# Fitting a nanobody to a mixed polar and nonpolar surface

A surface that interleaves charged and nonpolar side chains poses a chemical problem: a binder must cover the nonpolar parts without stranding polar groups away from water. The target here, a DUF4219 domain-containing protein from Mikania micrantha, presented such a site, built from a helix, a short strand and nearby loops.

Target sequence: MAALNKYDTENGTLNKPPMFTPDKYVKWKVRMEGFIRNQDFKLWKSVLEGPFIPTVPAAGAGGAPVPKDPALYSDEDYKRMEVDSKALWLIQMAIPNSIIHAFKKCKYAQELWNSLQQMYAGSDDVKEN

Starting nanobody (VHH): QVQLQESGGGLVQPGGSLRLSCSASGSISGAFSVGWYRQALGKQRELVANIFRSGSTEYIDSVKGRFTISRDNAKNMVYLQMNSLKPEDTAVYFCNADKDYYAGSGDENNYWGQGTQVTVSS

This is the structural model for those sequences.
């Protein structure tokens, strides 16, 4: 059986995300964004904006929507919630098992994406004298 | 408290098949998702397959087309049919349930079984 070579692992394939390599984080980030968008743009929107949260109108006029009681979630609500879970999983598949344990507290795709940036891109803030 | 119990593991030759089962001691039929993870010796646990409350499924690329996850809500069971098994599928397989995706504490919403060994070797 032919093994995947390094180029296939780093670049990804149609059905496999590009593998995270900490020393090439910036290139990986661009390629991973492209991979997620190519699968389904709604997945990328979930990474950027966070999970869909079912809401209902506030009781009073002009109030902000409030979280829906989970006992009342519709089947469509559950399908929309699944988008973030799928996005999270795609990112997790790209992360080597030796690294993923540091991010197990991340529940949502946005949290994982941002945590990777904080750890591997570092702060772009430069201390000024 | 939900307890998960895996069964169906064993020793099988390459190209063989196994069917893993996961039973729950509490209600799991309404869970947001139920999935199978695996951990090979010396490696970290990885997601293998997931089935959502909607019936939608996801698989890692290396098992797609060979493994099938399914659930039987009436029996409170989840299954993983594993066909065309390869030596790299050798691992302890764990059942996992995520009951409520938005639970604030996170950790309290995930339940794990104790695992069942799958060994693929000649």
């Amino acid at each position: 059986m032919a093994a995947l070579n390094k180029y296939d692992t780093e670049n990804g394939t149609l059905n496999k995300p590009p593998m995270f390599t900490p020393d090439k984080y910036v290139k990986w980030k661009v390629r991973m964004e492209g991979f997620i968008r190519n699968q389904d743009f709604k997945l990328w929107k979930s990474v950027l904006e966070g999970p869909f949260i079912p809401t209902v109108p506030a009781a009073g006029a002009g109030g902000a929507p409030v979280p829906k009681d989970p006992a009342l979630y519709s089947d469509e609500d559950y399908k929309r919630m699944e988008v973030d879970s799928k996005a999270l999983w795609l990112i997790q598949m790209a992360i080597p098992n030796s690294i993923i344990h540091a991010f197990k507290k991340c529940k949502y795709a946005q949290e994982l994406w941002n945590s990777l940036q904080q750890m591997y891109a570092g702060s772009d803030d430069v201390k000024e004298n | 408290q939900v307890q998960l119990q895996e069964s169906g593991g064993g020793l099988v030759q390459p190209g063989g098949s196994l069917r893993l089962s996961c039973s729950a001691s509490g209600s799991i039929s309404g869970a947001f998702s139920v999935g199978w993870y695996r951990q090979a010796l010396g490696k970290q646990r990885e997601l293998v397959a997931n089935i959502f409350r909607s019936g939608s499924t996801e698989y890692i690329d290396s098992v797609k087309g060979r493994f099938t996850i399914s659930r039987d809500n009436a029996k409170n069971m989840v299954y993983l049919q594993m066909n065309s098994l390869k030596p790299e599928d050798t691992a302890v397989y764990f059942c996992n349930a995520d009951k409520d995706y938005y639970a604030g504490s996170g950790d309290e919403n995930n339940y794990w079984g104790q695992g069942t060994q799958v060994t693929v070797s000649s």

Residues are numbered sequentially along each chain, not by an antibody scheme. All structures and binding outcomes were computed, and none was measured.

At the start, the binder's CDR1 and CDR2 lay against the target helix spanning Y78 to W89, while CDR3 reached both that helix and the loops beside it. Each round made one substitution in the best design so far, called the reference.

## Round 1: G104R

The binder's G104, in CDR3, had no lasting contact with the target. G104R likely left complex formation unaffected, and was not kept. The arginine formed a salt bridge with target E111, and binder Y102 added packing against target F52. An exposed ion pair may barely repay the cost of shedding water and ordering a long side chain.

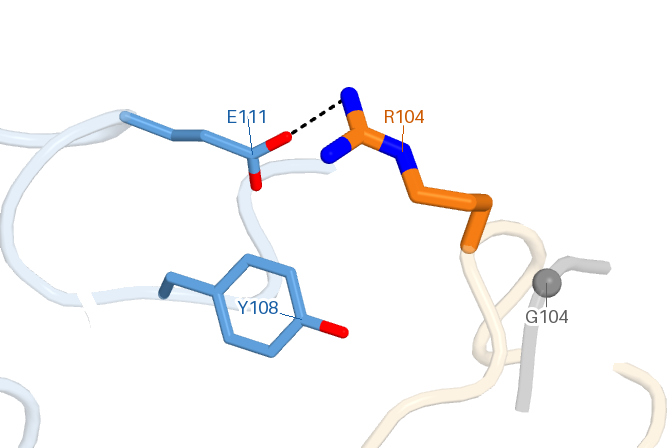
G104R near target Y108 and E111, with the old side chain gray, the new one orange and target residues blue. Only one of the repeated predictions is pictured each time, with dashes for its possible hydrogen bonds; only those that persist from model to model count as bonds in the text.

## Round 2: F32Y

In CDR1, F32 rested on the target helix at M81, E82 and S85. Against the reference, F32Y was predicted to make a far poorer binder. No reliable arrangement of the complex emerged, so there were no contacts to interpret. The added hydroxyl may have been hard to accommodate in this particular design.

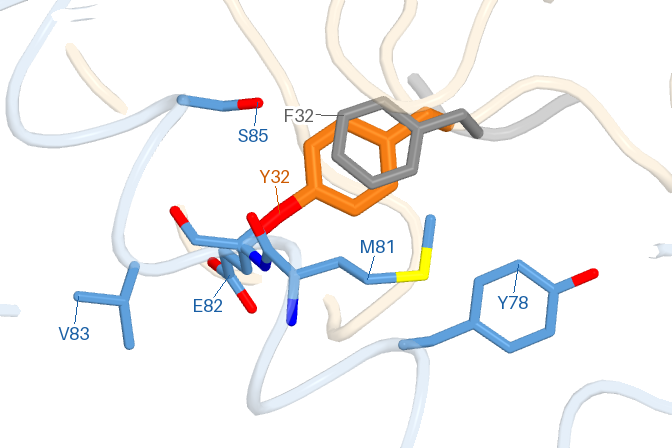
F32Y with target Y78, M81, E82, V83 and S85.

## Round 3: Y102E

The CDR3 residue Y102 hydrogen-bonded to the backbone of target F52 and packed against target I53, P54, Y73, M81 and Y108. Y102E conferred diminished binding in the prediction. Glutamate only grazed target I53 and Y73, and the binder shifted. Its Y101 gained target M81 but loosened its hold on D84 and S85, while its D98 lost a salt bridge to target K107. This largely nonpolar pocket probably suited a broad ring better than a carboxylate.

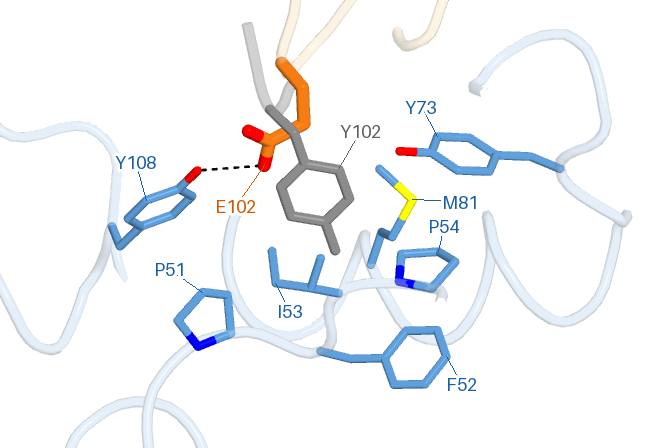
Y102E with target P51, F52, I53, P54, Y73, M81 and Y108.

## Round 4: N50H

N50, in CDR2, made no consistent contact with the target. For N50H, predicted binding went down. The histidine packed against target W89, while the binder's framework residue Q44 lost touch with target N97. The bulkier ring may have disturbed the binder's seating, though the contacts did not settle the cause.

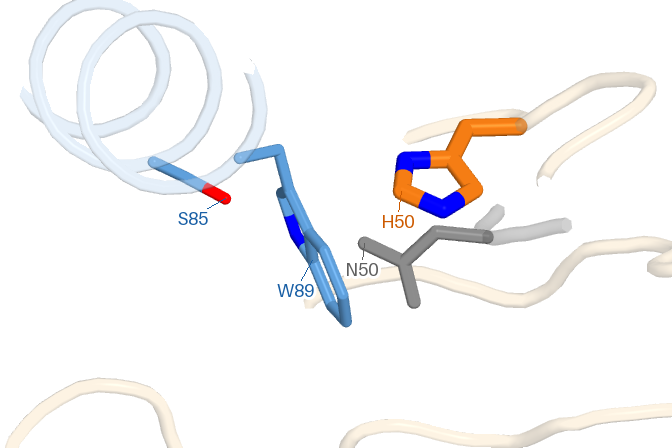
N50H with target S85 and W89.

## Round 5: E58L

E58, in CDR2, packed against target K86 and W89 and formed a salt bridge with K86. In the model, E58L seemed to help binding, and it became the reference. Leucine gave up the salt bridge but kept the packing on W89. A plausible reading is that a nonpolar side chain beside the tryptophan was worth more than an ion pair that required partly desolvating a carboxylate.

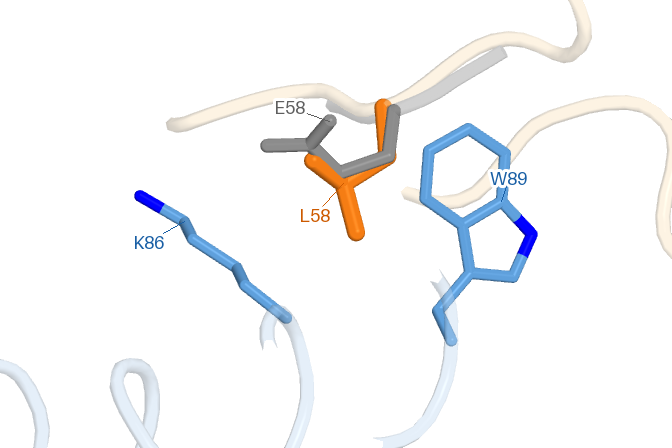
E58L with target K86 and W89.

## Round 6: F52Y

The binder's F52, in CDR2, lay across target E82, S85 and K86. F52Y likely made no difference to complex formation, so the reference stayed. Tyrosine preserved that packing and added a hydrogen bond to target S85. The new bond probably just replaced one that the hydroxyl would otherwise make with water.

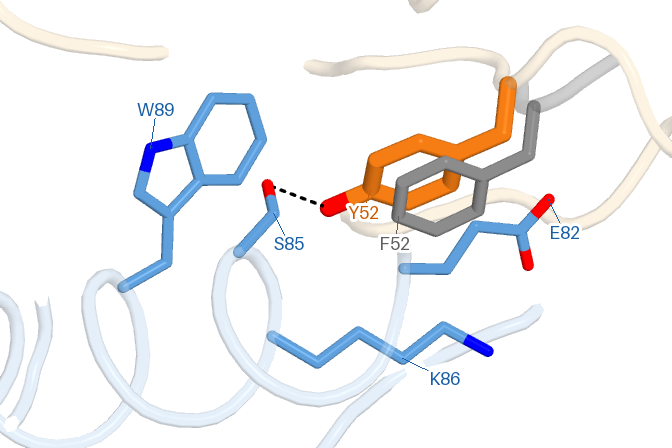
F52Y with target E82, S85, K86 and W89.

## Round 7: Y101N

In CDR3, Y101 hydrogen-bonded to target D84 and packed against D84, S85 and Y108. Y101N was predicted to leave binding about unchanged, and was not adopted. Asparagine held no stable contact, and binder Y102 lost target P54. Elsewhere, binder F32 reached target Y78, binder S56 hydrogen-bonded to target K79, and binder T57 formed a backbone hydrogen bond with target E10. These gains may have offset the missing ring.

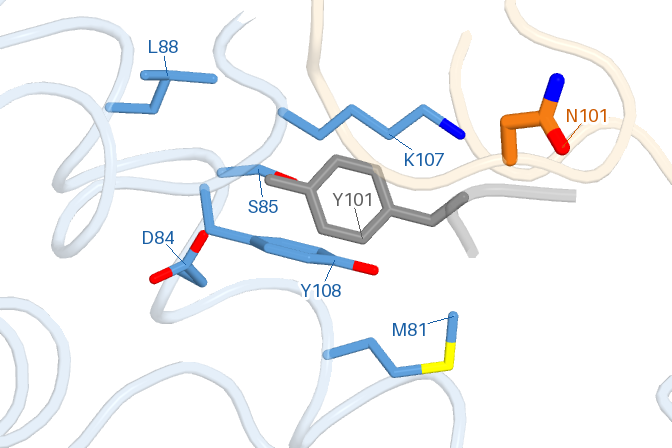
Y101N with target M81, D84, S85, L88, K107 and Y108.

## Round 8: D98K

D98, in CDR3, had paired with target K107 in the starting design but had no steady partner in the current reference. Judged against that reference, D98K weakened predicted binding. Lysine found no partner either, so direct contacts did not explain the loss. Repulsion from K107 or a change in the loop's shape could have contributed.

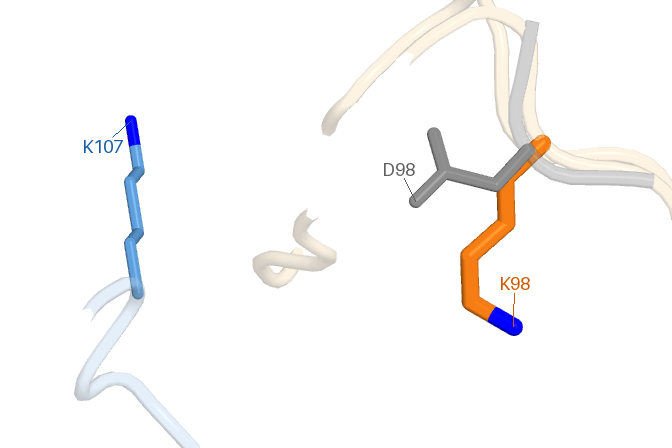
D98K with target K107.

## Round 9: R53F

The binder's R53, in CDR2, leaned on target Y78. With R53F, predicted binding fell sharply. The complex could not be modelled with confidence, leaving the cause uncertain. A rigid, wide ring may not have fitted where the flexible arginine had lain.

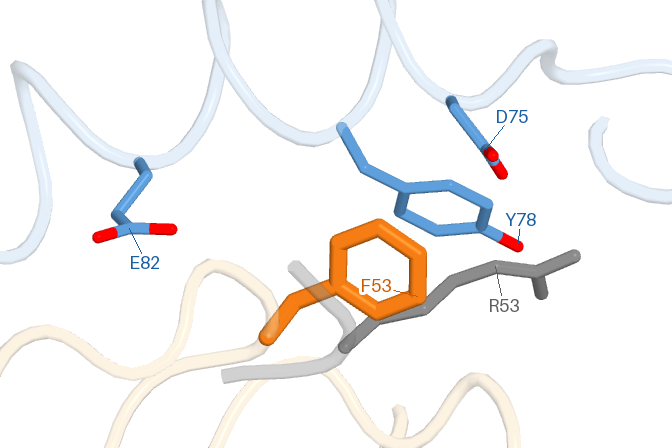
R53F with target D75, Y78 and E82.

## Round 10: F52I

This substitution replaced the binder ring that covered target E82, S85 and K86. F52I appeared to hurt modelled binding severely, and no dependable binding geometry was found. Isoleucine is nonpolar but branched and not flat. Since tyrosine had been tolerated, the helix face probably needed the shape of a ring more than hydrophobicity alone.

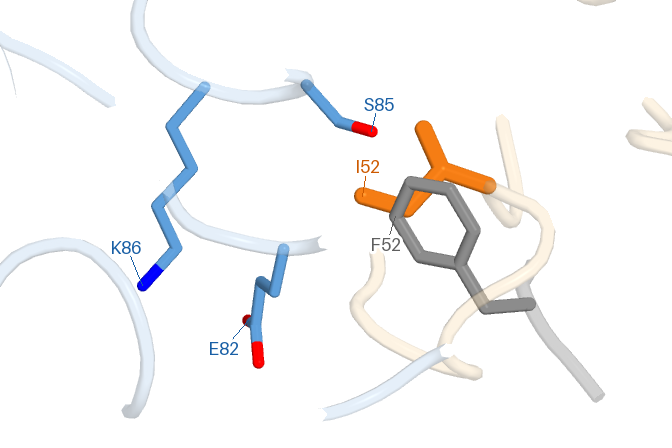
F52I with target E82, S85 and K86.

## Round 11: Y101E

Binder Y101, which touched target D84, S85 and Y108, was next changed to glutamate. Y101E likely left complex formation much as it was, and was not retained. Glutamate merely brushed target P70, Y73 and M81. The binder's F32, F52 and Y102 lost packing on target S85, K86 and P54, respectively. As with asparagine, however, F32 gained target Y78 and binder T57 bonded to the backbone of target E10, which may have compensated.

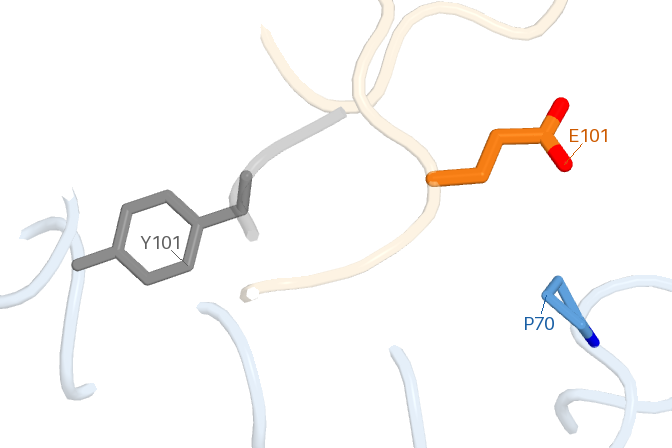
Y101E with target P70, the old binder laid onto the new pose.

## Round 12: F32Y

F32 still packed against target M81, E82 and S85 when F32Y was tried again, now alongside L58. The result was predicted to be an essentially unchanged binder, and the reference stood. Tyrosine packed on target M81 and S85 and hydrogen-bonded to S85 and the backbone of M81 and E82. Binder Q44 gained a hydrogen bond to the backbone of target N97, while binder Y101 lost packing on target D84 and S85.

Only E58L distinguished this variant from that of round 2. The leucine may have steadied the complex enough to tolerate the hydroxyl, a reminder that an outcome can depend on the surrounding sequence.

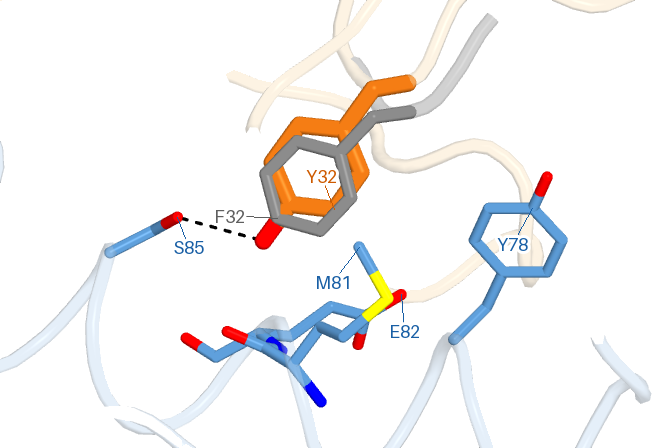
F32Y with target Y78, M81, E82 and S85.

## Round 13: R53I

Binder R53, which packed against target Y78, was changed to isoleucine. R53I conferred no clear change in predicted binding and was set aside. Isoleucine kept the Y78 contact, the backbone of binder S54 bonded to target E82, and binder Y101 lost packing on target D84. The positive charge therefore seemed dispensable, and the trouble with phenylalanine was more plausibly one of shape.

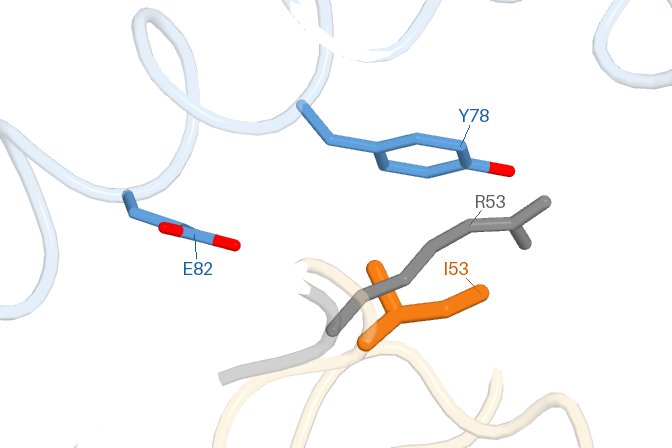
R53I with target Y78 and E82.

## Round 14: Y101V

Valine took the place of binder Y101, which bonded to target D84 and packed on D84, S85 and Y108. For Y101V, computed binding was down. Valine settled against target Y78 and M81, and binder F32 also gained Y78, but binder Y102 lost both target I53 and P54. Unlike asparagine and glutamate, valine brought no new backbone bond at binder T57. The greater disturbance of Y102, with less compensation, may explain the difference.

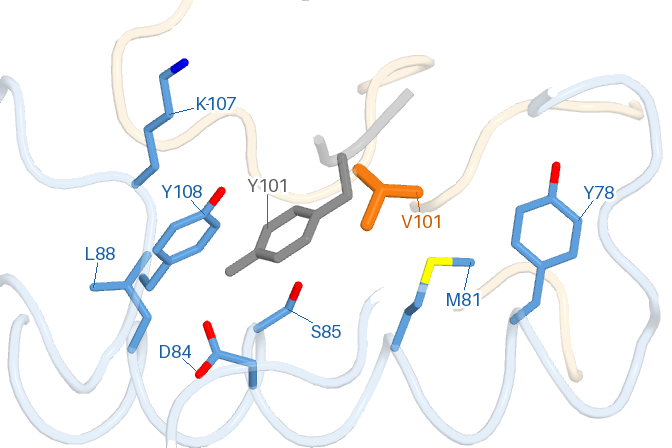
Y101V with target Y78, M81, D84, S85, L88, K107 and Y108.

## Round 15: F52N

Binder F52, lying on target E82, S85 and K86, was replaced with a small amide. F52N seemed to damage predicted binding badly, and the model gave no trustworthy placement of the binder. Polar neighbors evidently did not call for a polar replacement. Together with the tyrosine and isoleucine variants, this suggested that the position needed an aromatic ring.

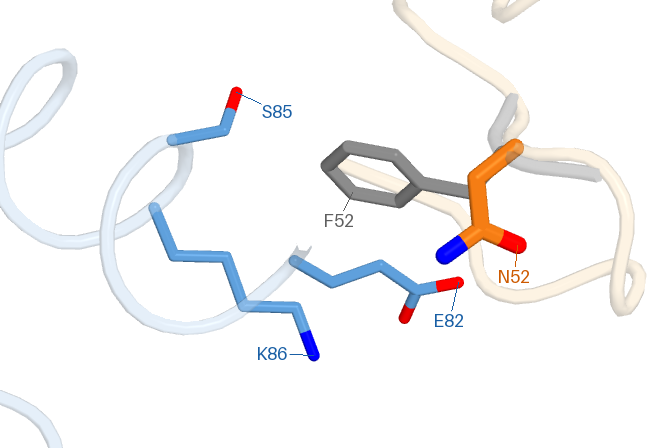
F52N with target E82, S85 and K86, the variant laid onto the earlier design's pose.

## Round 16: G30S

G30, in CDR1, had no persistent contact with the target. G30S likely had little effect on complex formation and was not carried forward. Serine made no steady contact either, although binder S54 gained packing on target K79. The position probably lay too far from the target for a small side chain to matter.

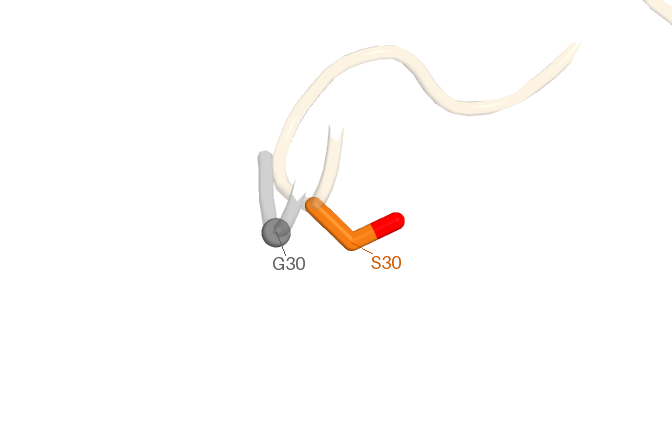
G30S, with no target residue close enough to be drawn.

## Round 17: Y59V

Y59, in CDR2, made only glancing contact with target W89. Against the reference, Y59V was predicted to give a better binder, and it became the new reference. The backbone of V59 hydrogen-bonded to that of target G12 and L14, and binder T57 did likewise with target E10. Valine favors an extended conformation, so it probably helped this stretch of the binder pair with the target's short strand. The side chain appeared to act indirectly, by positioning the main chain.

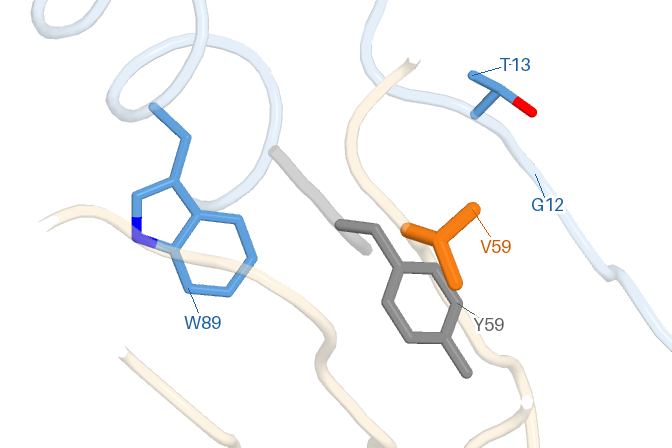
Y59V with target G12, T13 and W89.

## Round 18: V59P

Binder V59 was paired through its backbone with target G12 and L14. Judged against the reference, V59P greatly diminished predicted binding and was dropped. The strand bonds at this position vanished, the binder shifted, and proline packed on target W89. Binder S56 gained a hydrogen bond to target E82, but binder N50 and F52 lost W89, and binder Q44 lost target N97. Proline has no backbone NH to donate and distorts strands, which likely broke the pairing.

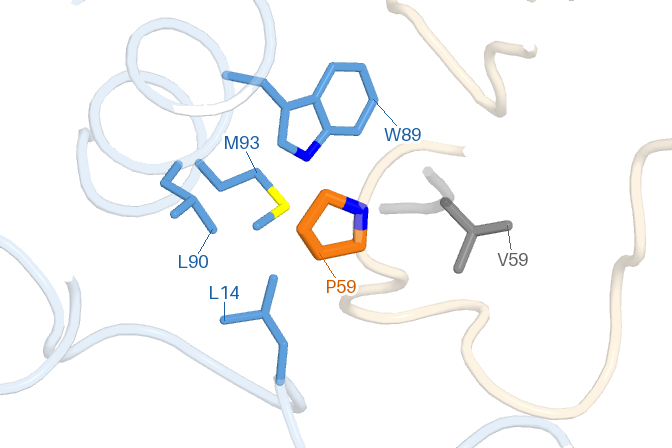
V59P with target L14, W89, L90 and M93, the old binder laid onto the new pose.

## What the predictions favored

The best design carried E58L and Y59V. It was predicted to bind far better than the starting nanobody, with a confidently modelled interface.

Final sequence: QVQLQESGGGLVQPGGSLRLSCSASGSISGAFSVGWYRQALGKQRELVANIFRSGSTLVIDSVKGRFTISRDNAKNMVYLQMNSLKPEDTAVYFCNADKDYYAGSGDENNYWGQGTQVTVSS

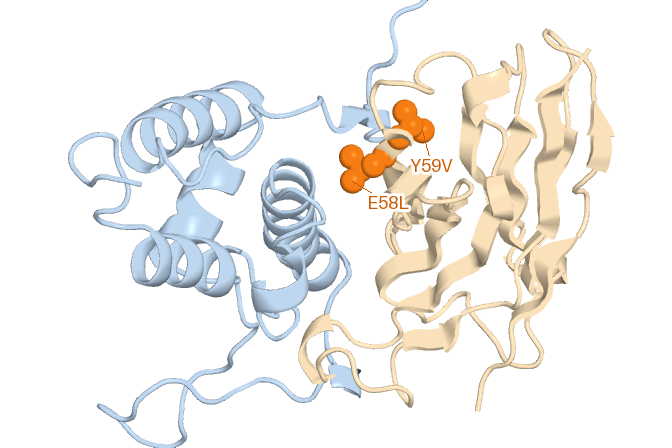
The whole final complex, with the target pale blue, the binder pale orange and side chains that differ from the start as orange spheres.

The predictions favored a binder that gripped the target's helix with side chains and its strand with backbone. Binder T57, V59 and D61 paired with the main chain of target E10, G12 and L14, so position 59 called for a strand-forming residue such as valine, and proline was one to avoid. Position 58 did best as nonpolar leucine, which in the final model touched target G12, L14, K86 and W89.

On the helix, binder position 52 needed an aromatic ring, with phenylalanine or tyrosine acceptable but not isoleucine or asparagine. Phenylalanine was the safer choice at position 32, and position 53 accepted arginine or isoleucine against target Y78, but not phenylalanine. In CDR3, tyrosine at 102 suited the pocket around target I53, P54 and Y73, where glutamate did not. Position 101 was more forgiving, although valine was disfavored, as were histidine at 50 and lysine at 98. Added side-chain hydrogen bonds and salt bridges brought no predicted gain by themselves; the models favored well-shaped packing and an intact strand pairing.